Q: What are the two sequences?

A: The target, a DUF2283 domain-containing protein from Chryseobacterium: MKVFDYQNQDGKFIFISKDFPKSIEEKEVNLPKSIVIDYEIKHNATTHELHIKESRNGNILVYDVTNLSHNTLQKLIEDIKKSIRMNNFYLHKHFIPVS

The starting antibody Fv: VH: EVQLVQSGPELKKPGASVKVSCKASGYPFTDFSINWVRQAPGQGLEWMGWIDTNTGEPTYADDFKGRFVFSLDTSVSTAYLQISSLKAEDTAVYYCERIFPPSNWGQGTLVTVSS VL: DIQVTQSPSSLSASVGDRVTITCITSTDVYSNVNWYQQKPGKVPKLLISGAKYLQPGVPSRFSGSGSGTDFTLTISSLQPEDVATYYCLQNRYDTYTFGQGTKVEIK

Backbone model:
């Protein structure tokens, strides 16, 4: 899923996405902040991927963030880090953390 | 201690309905999903789907779209699996699982469908 | 739904042997694979999440590797208590898929 912009709303991130080549129409994809517990950026020769570990089932959600500007990506990472800190404090109090 | 306690075994005739319960304790129930898994006698595990315990929204694997319904009663921290129009091939052990964090399984509920 | 093929279907090995079980997915699931153990007559137990992360209380002889479509569970030195059926689960999307299982026995 290719991400072209994001919005930081109360309780959630909204990713503005397009599904090339099937459709160029913009879609909103929601990521609740409360479920974000870890992240990683993976770079390869042609793409940058945001990997999110979510707390409901422990899945790794993957977003292609190649088309975000540098400044937008840095802001997104900062916002994600804030959510992780809040959520991992909660997990530390109730469960054994993994990292 | 985290526990998932399921309702007892069921013996049903074809065409009947059954409702299996999965009562959770020891953790904040609405923070983590409940997954349902089937295991027919002598067979492997089949993932049936999951329910978002915060929103109540179910997701079903393709083979379980139709007669299988997930639901919740969050006031008693309980998830339900309802199977309608029971068939002989529905005979199986049905498990609930909280996959994360960390994984915890219910003890399983044997549903036997026999004429 | 994503197809998951597990191999072998069964194996028999001696105590102390290295055992390898593979799981191949029909599409890229990144690191979204869990490994489960089910001993005869028991409920399943999660061994490994995220392809390689060993769960608390699981012996260090168990390890997982792989990403994308090819995944491996390894038991470095098989023990008698490891007699079980092992399953991989892909969990990338909203719908998950178990492999068919691998039955491990002692010779």

Q: Where is the site?

A: It centres on the target's Ser55, Arg56 and Asn57 loop, with strand residues including Ile37, Lys53, Asn59, Ile60 and Val62, and helical Leu91 and Phe95. Numbering runs sequentially along each chain. Every structure and binding outcome here is computed; nothing is measured.

Q: What comes of heavy-chain Thr53 to Asp and Asn54 to Gln, with light-chain Asn91 to His?

A: The variant ranks far worse than the start and has no reliable pose. The CDR-H2 pair has no stable target contact originally, whereas Asn91, in CDR-L3, hydrogen-bonds to target Asn59. A bulkier ring may disturb that fit.

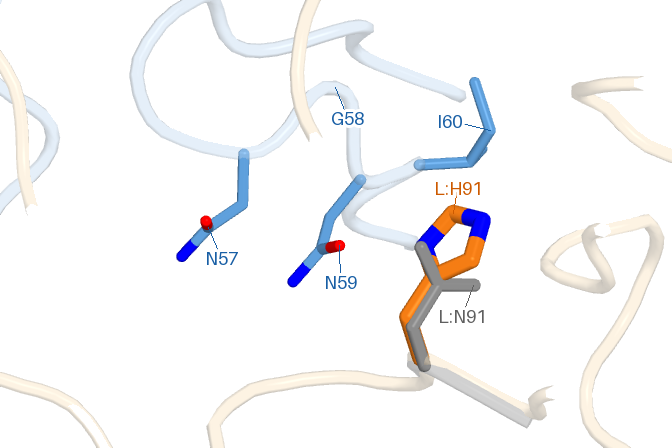
Light-chain Asn91 to His, overlaid on the earlier pose near target Asn57 to Ile60, with the old side chain gray, the new orange and the target blue. These views use one predicted model apiece and draw its polar contacts as dashes; the description keeps to bonds found in a majority of the models.

Q: And heavy-chain Asp52 to Tyr with light-chain Asn91 to Gly?

A: A far weaker binder is expected, and its placement is uncertain. Tyrosine cannot keep the CDR-H2 aspartate's salt bridge to target Arg56, and glycine has no side chain to offer target Asn59. Either loss could matter.

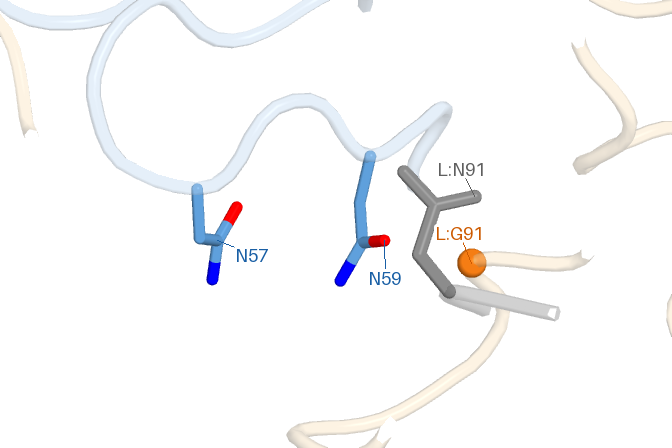
Light-chain Asn91 to Gly beside target Asn57 and Asn59.

Q: How about heavy-chain Tyr27 to Thr and light-chain Ser31 to Leu?

A: This ranks far worse, with no dependable pose. Tyr27, in CDR-H1, rests against target Phe95, an aromatic contact threonine cannot reproduce. Ser31, in CDR-L1, only grazes target Lys42.

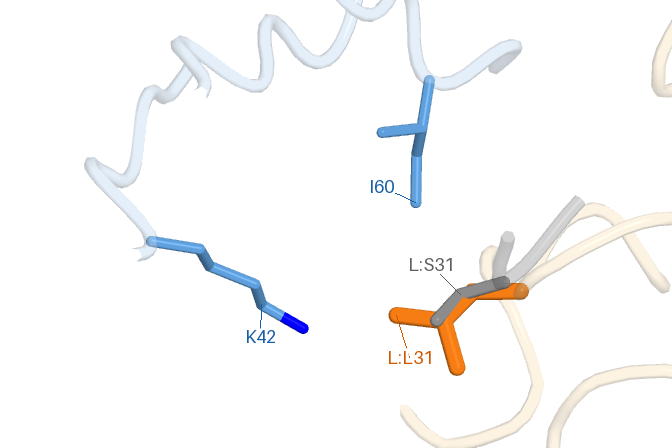
Light-chain Ser31 to Leu near target Lys42 and Ile60.

Q: What about heavy-chain Gly26 to Met and Ile99 to Ala, plus light-chain Tyr93 to Asn?

A: The trio ranks better and becomes the working design. The contacts do not explain why. Before and after, position 26 in CDR-H1 makes no lasting contact, 99 in CDR-H3 brushes target Asn57, and 93 in CDR-L3 brushes target Asn59.

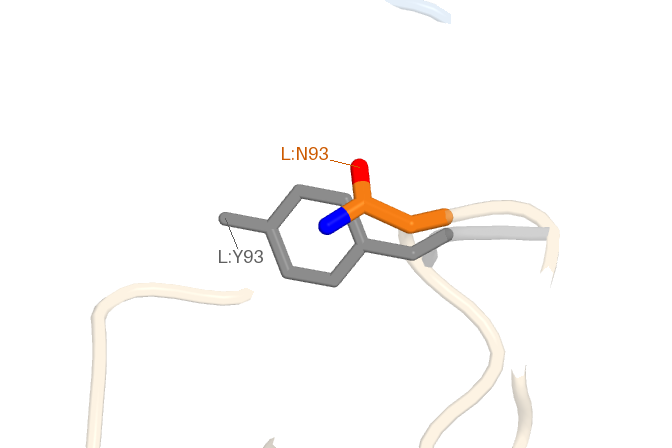
Light-chain Tyr93 to Asn, with no target residue close enough to draw.

Q: What happens with heavy-chain Met26 to Phe and Asp31 to Phe?

A: A stronger binder is expected, so both CDR-H1 mutations carry forward. Position 31 trades its hydrogen bond and packing with target Tyr90 for packing against Leu91 and His94, while Phe26 skims target Phe95. Heavy-chain Ser33 gains packing on target Arg56, although heavy-chain Phe32 loosens from Ser55 and Leu91, and Pro101 from Phe95. Rings plausibly suit this partly nonpolar helix, but neither mutation earns sole credit.

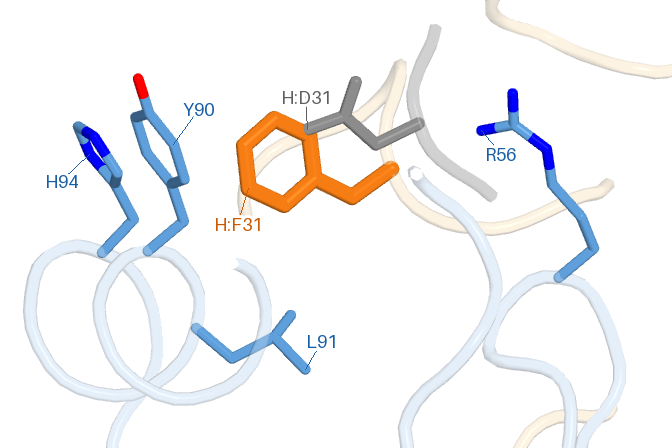
Heavy-chain Asp31 to Phe among target Arg56, Tyr90, Leu91 and His94.

Q: And heavy-chain Phe31 to Ile with Arg98 to Tyr?

A: They rank far worse than the working design, leaving the pose unresolved. Branched isoleucine may not replace the flat ring against target Leu91 and His94. Arg98, at the base of CDR-H3, has no persistent target contact but could support the loop.

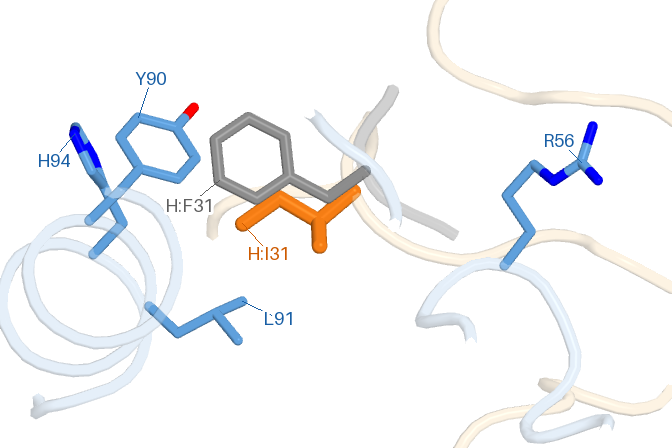
Heavy-chain Phe31 to Ile near target Tyr90, Leu91 and His94.

Q: What do light-chain Asn32 to Trp and Asn91 to Gln do?

A: The result is expected to be a much weaker binder, with no trustworthy pose. Asn32, in CDR-L1, packs against target Ile60 and hydrogen-bonds to its backbone, while Asn91 holds target Asn59. These short amides may fit the strand in a way larger side chains cannot.

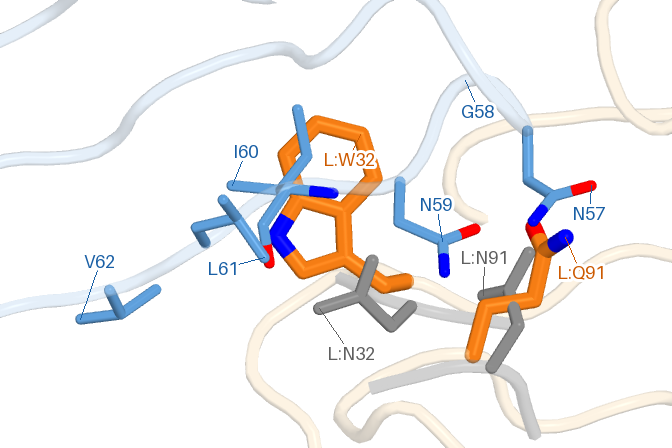
Light-chain Asn32 to Trp and Asn91 to Gln, overlaid on the earlier pose beside target Asn57 to Val62.

Q: How do heavy-chain Ala99 to Thr and light-chain Tyr96 to Asn fare?

A: They rank far worse. Tyr96, in CDR-L3, packs against and hydrogen-bonds to target Asn57 and Asn59; asparagine keeps none of this, probably being too short. Position 99 still just grazes Asn57, and a new backbone hydrogen bond from light-chain Asn93 to Asn59 does not compensate.

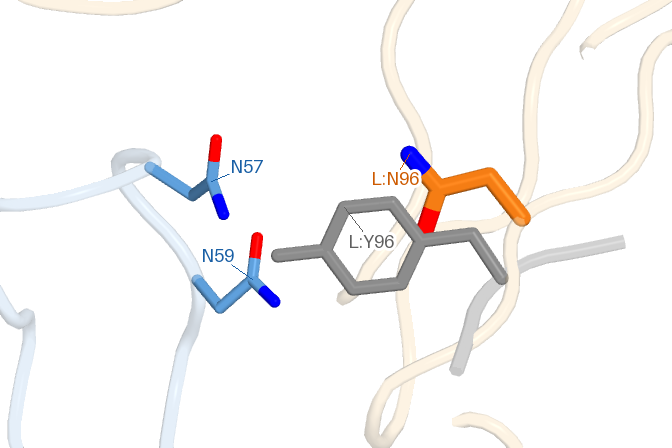
Light-chain Tyr96 to Asn beside target Asn57 and Asn59.

Q: What about heavy-chain Ser33 to Glu and Arg98 to Val?

A: A far weaker binder is predicted, with no clear placement. Ser33, in CDR-H1, lies against target Arg56, their backbones hydrogen-bonded. Glutamate complements arginine's charge but may crowd that close approach. Losing Arg98 could also contribute.

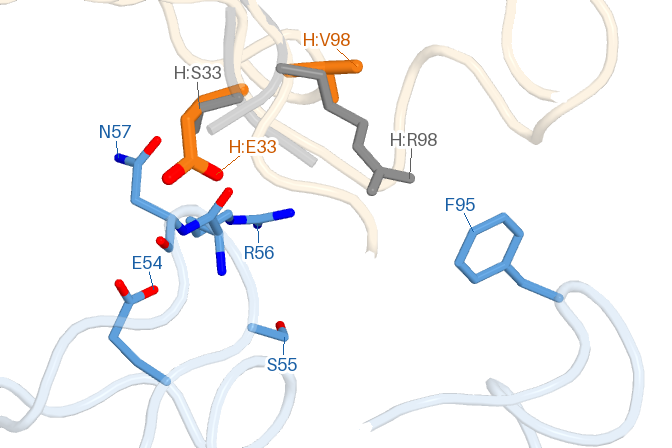
Heavy-chain Ser33 to Glu and Arg98 to Val, overlaid on the earlier pose near target Glu54 to Asn57 and Phe95.

Q: And heavy-chain Asp52 to Ile with light-chain Asn32 to Ser?

A: The ranking is far worse, and no convincing pose emerges. Isoleucine removes the charge paired with target Arg56, and serine may be too short to reach the backbone of target Ile60.

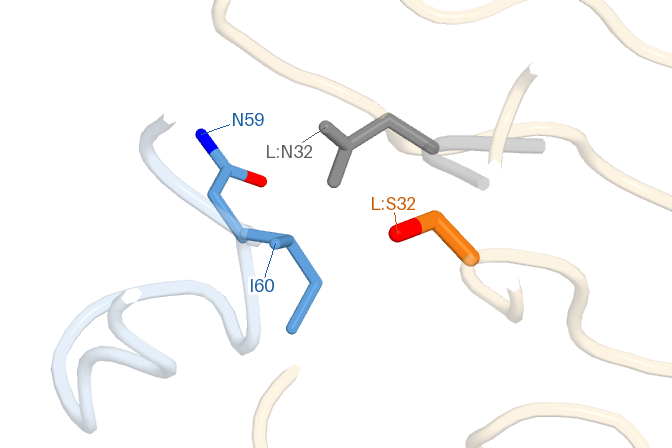
Light-chain Asn32 to Ser beside target Asn59 and Ile60.

Q: What follows from heavy-chain Ser33 to Gln and Trp50 to Leu, with light-chain Tyr30 to Met?

A: This variant ranks far worse and cannot be placed reliably. Glutamine may crowd target Arg56. Two aromatics also go: Trp50, in CDR-H2, which skims target Asn57, and Tyr30, in CDR-L1, which leans on target Val62.

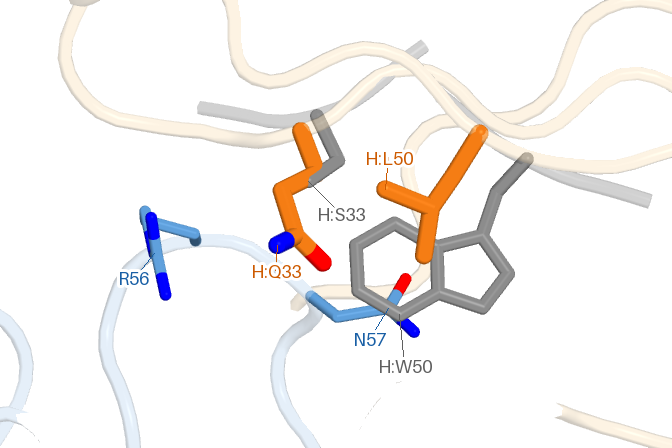
Heavy-chain Ser33 to Gln and Trp50 to Leu near target Arg56 and Asn57.

Q: How about heavy-chain Phe32 to Tyr and Asn35 to Arg?

A: Together they are expected to make a much weaker binder, its pose in doubt. Phe32, in CDR-H1, only lightly touches target Ser55, Arg56 and Leu91. Nearby Asn35 hydrogen-bonds to target Asn57, where a long, charged arginine may not fit.

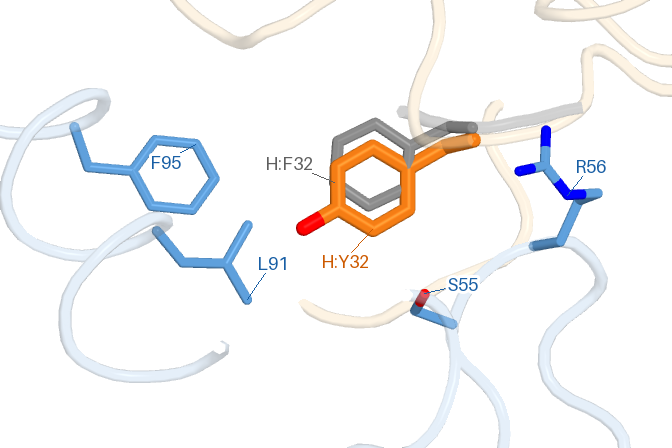
Heavy-chain Phe32 to Tyr among target Ser55, Arg56, Leu91 and Phe95.

Q: And heavy-chain Asn35 to Tyr with Asp52 to Glu?

A: These rank far worse. Tyr35 packs against target Asn57 and hydrogen-bonds to its backbone, but light-chain Tyr96 loses its hold there. Glu52 forfeits the salt bridge to target Arg56 despite keeping the charge, and heavy-chain Ser33 stops packing on that arginine. The larger side chains seem to displace existing contacts.

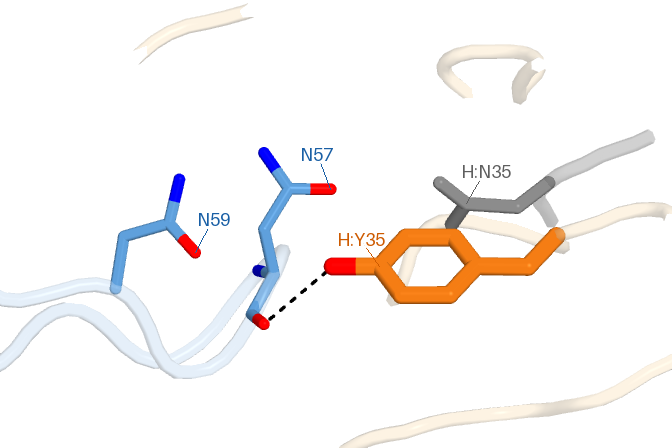
Heavy-chain Asn35 to Tyr beside target Asn57 and Asn59.

Q: What comes of heavy-chain Thr30 to Tyr and light-chain Tyr96 to Phe?

A: The pair ranks better and joins the working design. Position 30, in CDR-H1, has no stable contact either way. Phe96 gives up the hydrogen bonds and the packing on target Asn59 but stays against Asn57, suggesting the ring matters more than the hydroxyl. Heavy-chain Phe31 gains packing on target Ile37 and Ser55. At Asn59, light-chain Asn93 gains a backbone hydrogen bond while Asn91 loses its side-chain bond. Neither mutation's share is isolated.

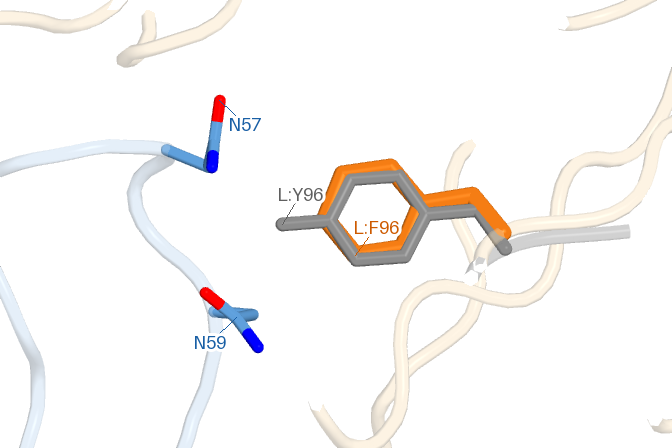
Light-chain Tyr96 to Phe beside target Asn57 and Asn59.

Q: What about heavy-chain Phe31 to Arg and Ser33 to Val?

A: A far weaker binder is expected, without a credible pose. Phe31 nestles against target Ile37, Ser55 and Leu91, its backbone hydrogen-bonded to Ser55, and this largely nonpolar patch probably disfavors arginine. Branched valine may obstruct the backbone pairing with target Arg56.

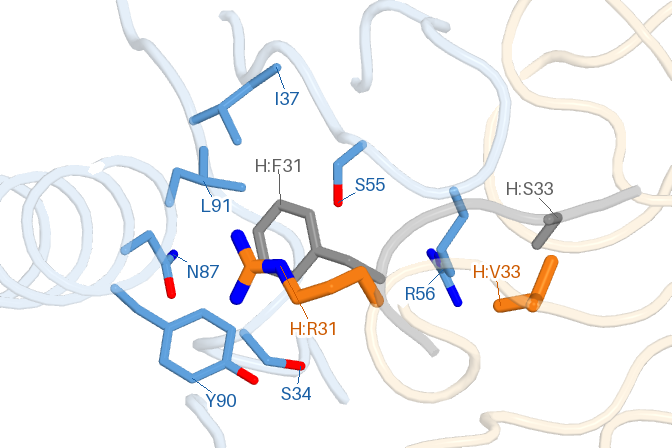
Heavy-chain Phe31 to Arg and Ser33 to Val near target Ile37, Ser55, Arg56 and Leu91.

Q: And heavy-chain Asp52 to Ser with light-chain Phe96 to Val?

A: The variant ranks far worse. Position 52 loses its now faint contact with target Arg56, and Val96 falls away from Asn57, again pointing to a need for the ring. Heavy-chain Ala99 gains packing on Asn57, but heavy-chain Phe100 loses it on target Lys53. At target Asn59, light-chain Asn91 regains a hydrogen bond as Asn93 loses its own.

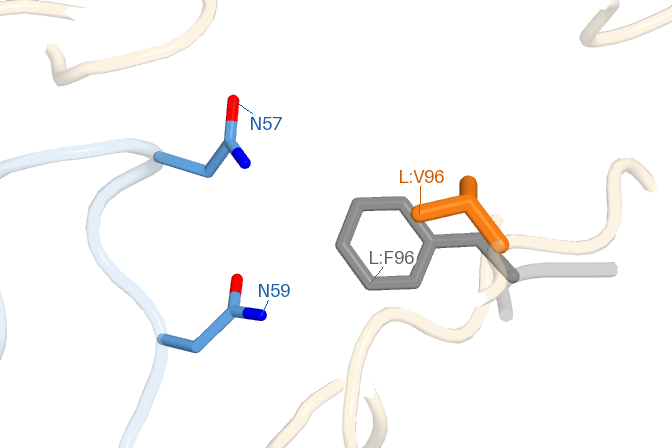
Light-chain Phe96 to Val beside target Asn57 and Asn59.

Q: Which design is best overall?

A: The working design from round 14 ranks far better than the start, with a moderately confident predicted interface. It carries heavy-chain Phe26, Tyr30, Phe31 and Ala99, and light-chain Asn93 and Phe96.

Its sequence: VH: EVQLVQSGPELKKPGASVKVSCKASFYPFYFFSINWVRQAPGQGLEWMGWIDTNTGEPTYADDFKGRFVFSLDTSVSTAYLQISSLKAEDTAVYYCERAFPPSNWGQGTLVTVSS VL: DIQVTQSPSSLSASVGDRVTITCITSTDVYSNVNWYQQKPGKVPKLLISGAKYLQPGVPSRFSGSGSGTDFTLTISSLQPEDVATYYCLQNRNDTFTFGQGTKVEIK

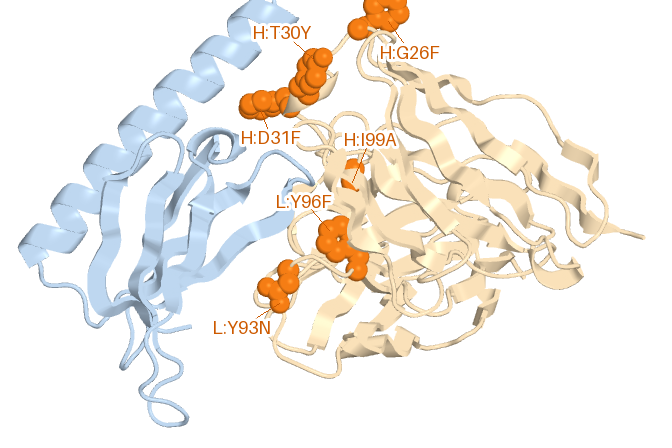
The final complex, with the target pale blue, the binder pale orange and side chains differing from the start as orange spheres.

Q: What does this target want from a binder?

A: The predictions favor aromatic rings around a compact polar centre. Heavy-chain Phe31 covers target Ile37, Ser55 and Leu91, and light-chain Phe96 meets target Asn57. Heavy-chain Phe100, never varied, spans target Ile37 and much of the Lys53 to Gly58 turn. In the final pose, heavy-chain Pro28 and Trp50 and light-chain Tyr30 also pack against target Phe95, Arg56 and Val62, respectively.

Small polar side chains are favored at heavy-chain Ser33 and Asn35, facing target Arg56 and Asn57, and at light-chain Asn32 and Asn91, facing target Ile60 and Asn59. The predictions argue against enlarging these, losing the ring at heavy-chain 31 or light-chain 96, or replacing heavy-chain Asp52 or Arg98. Since every round combines mutations, each preference remains an inference.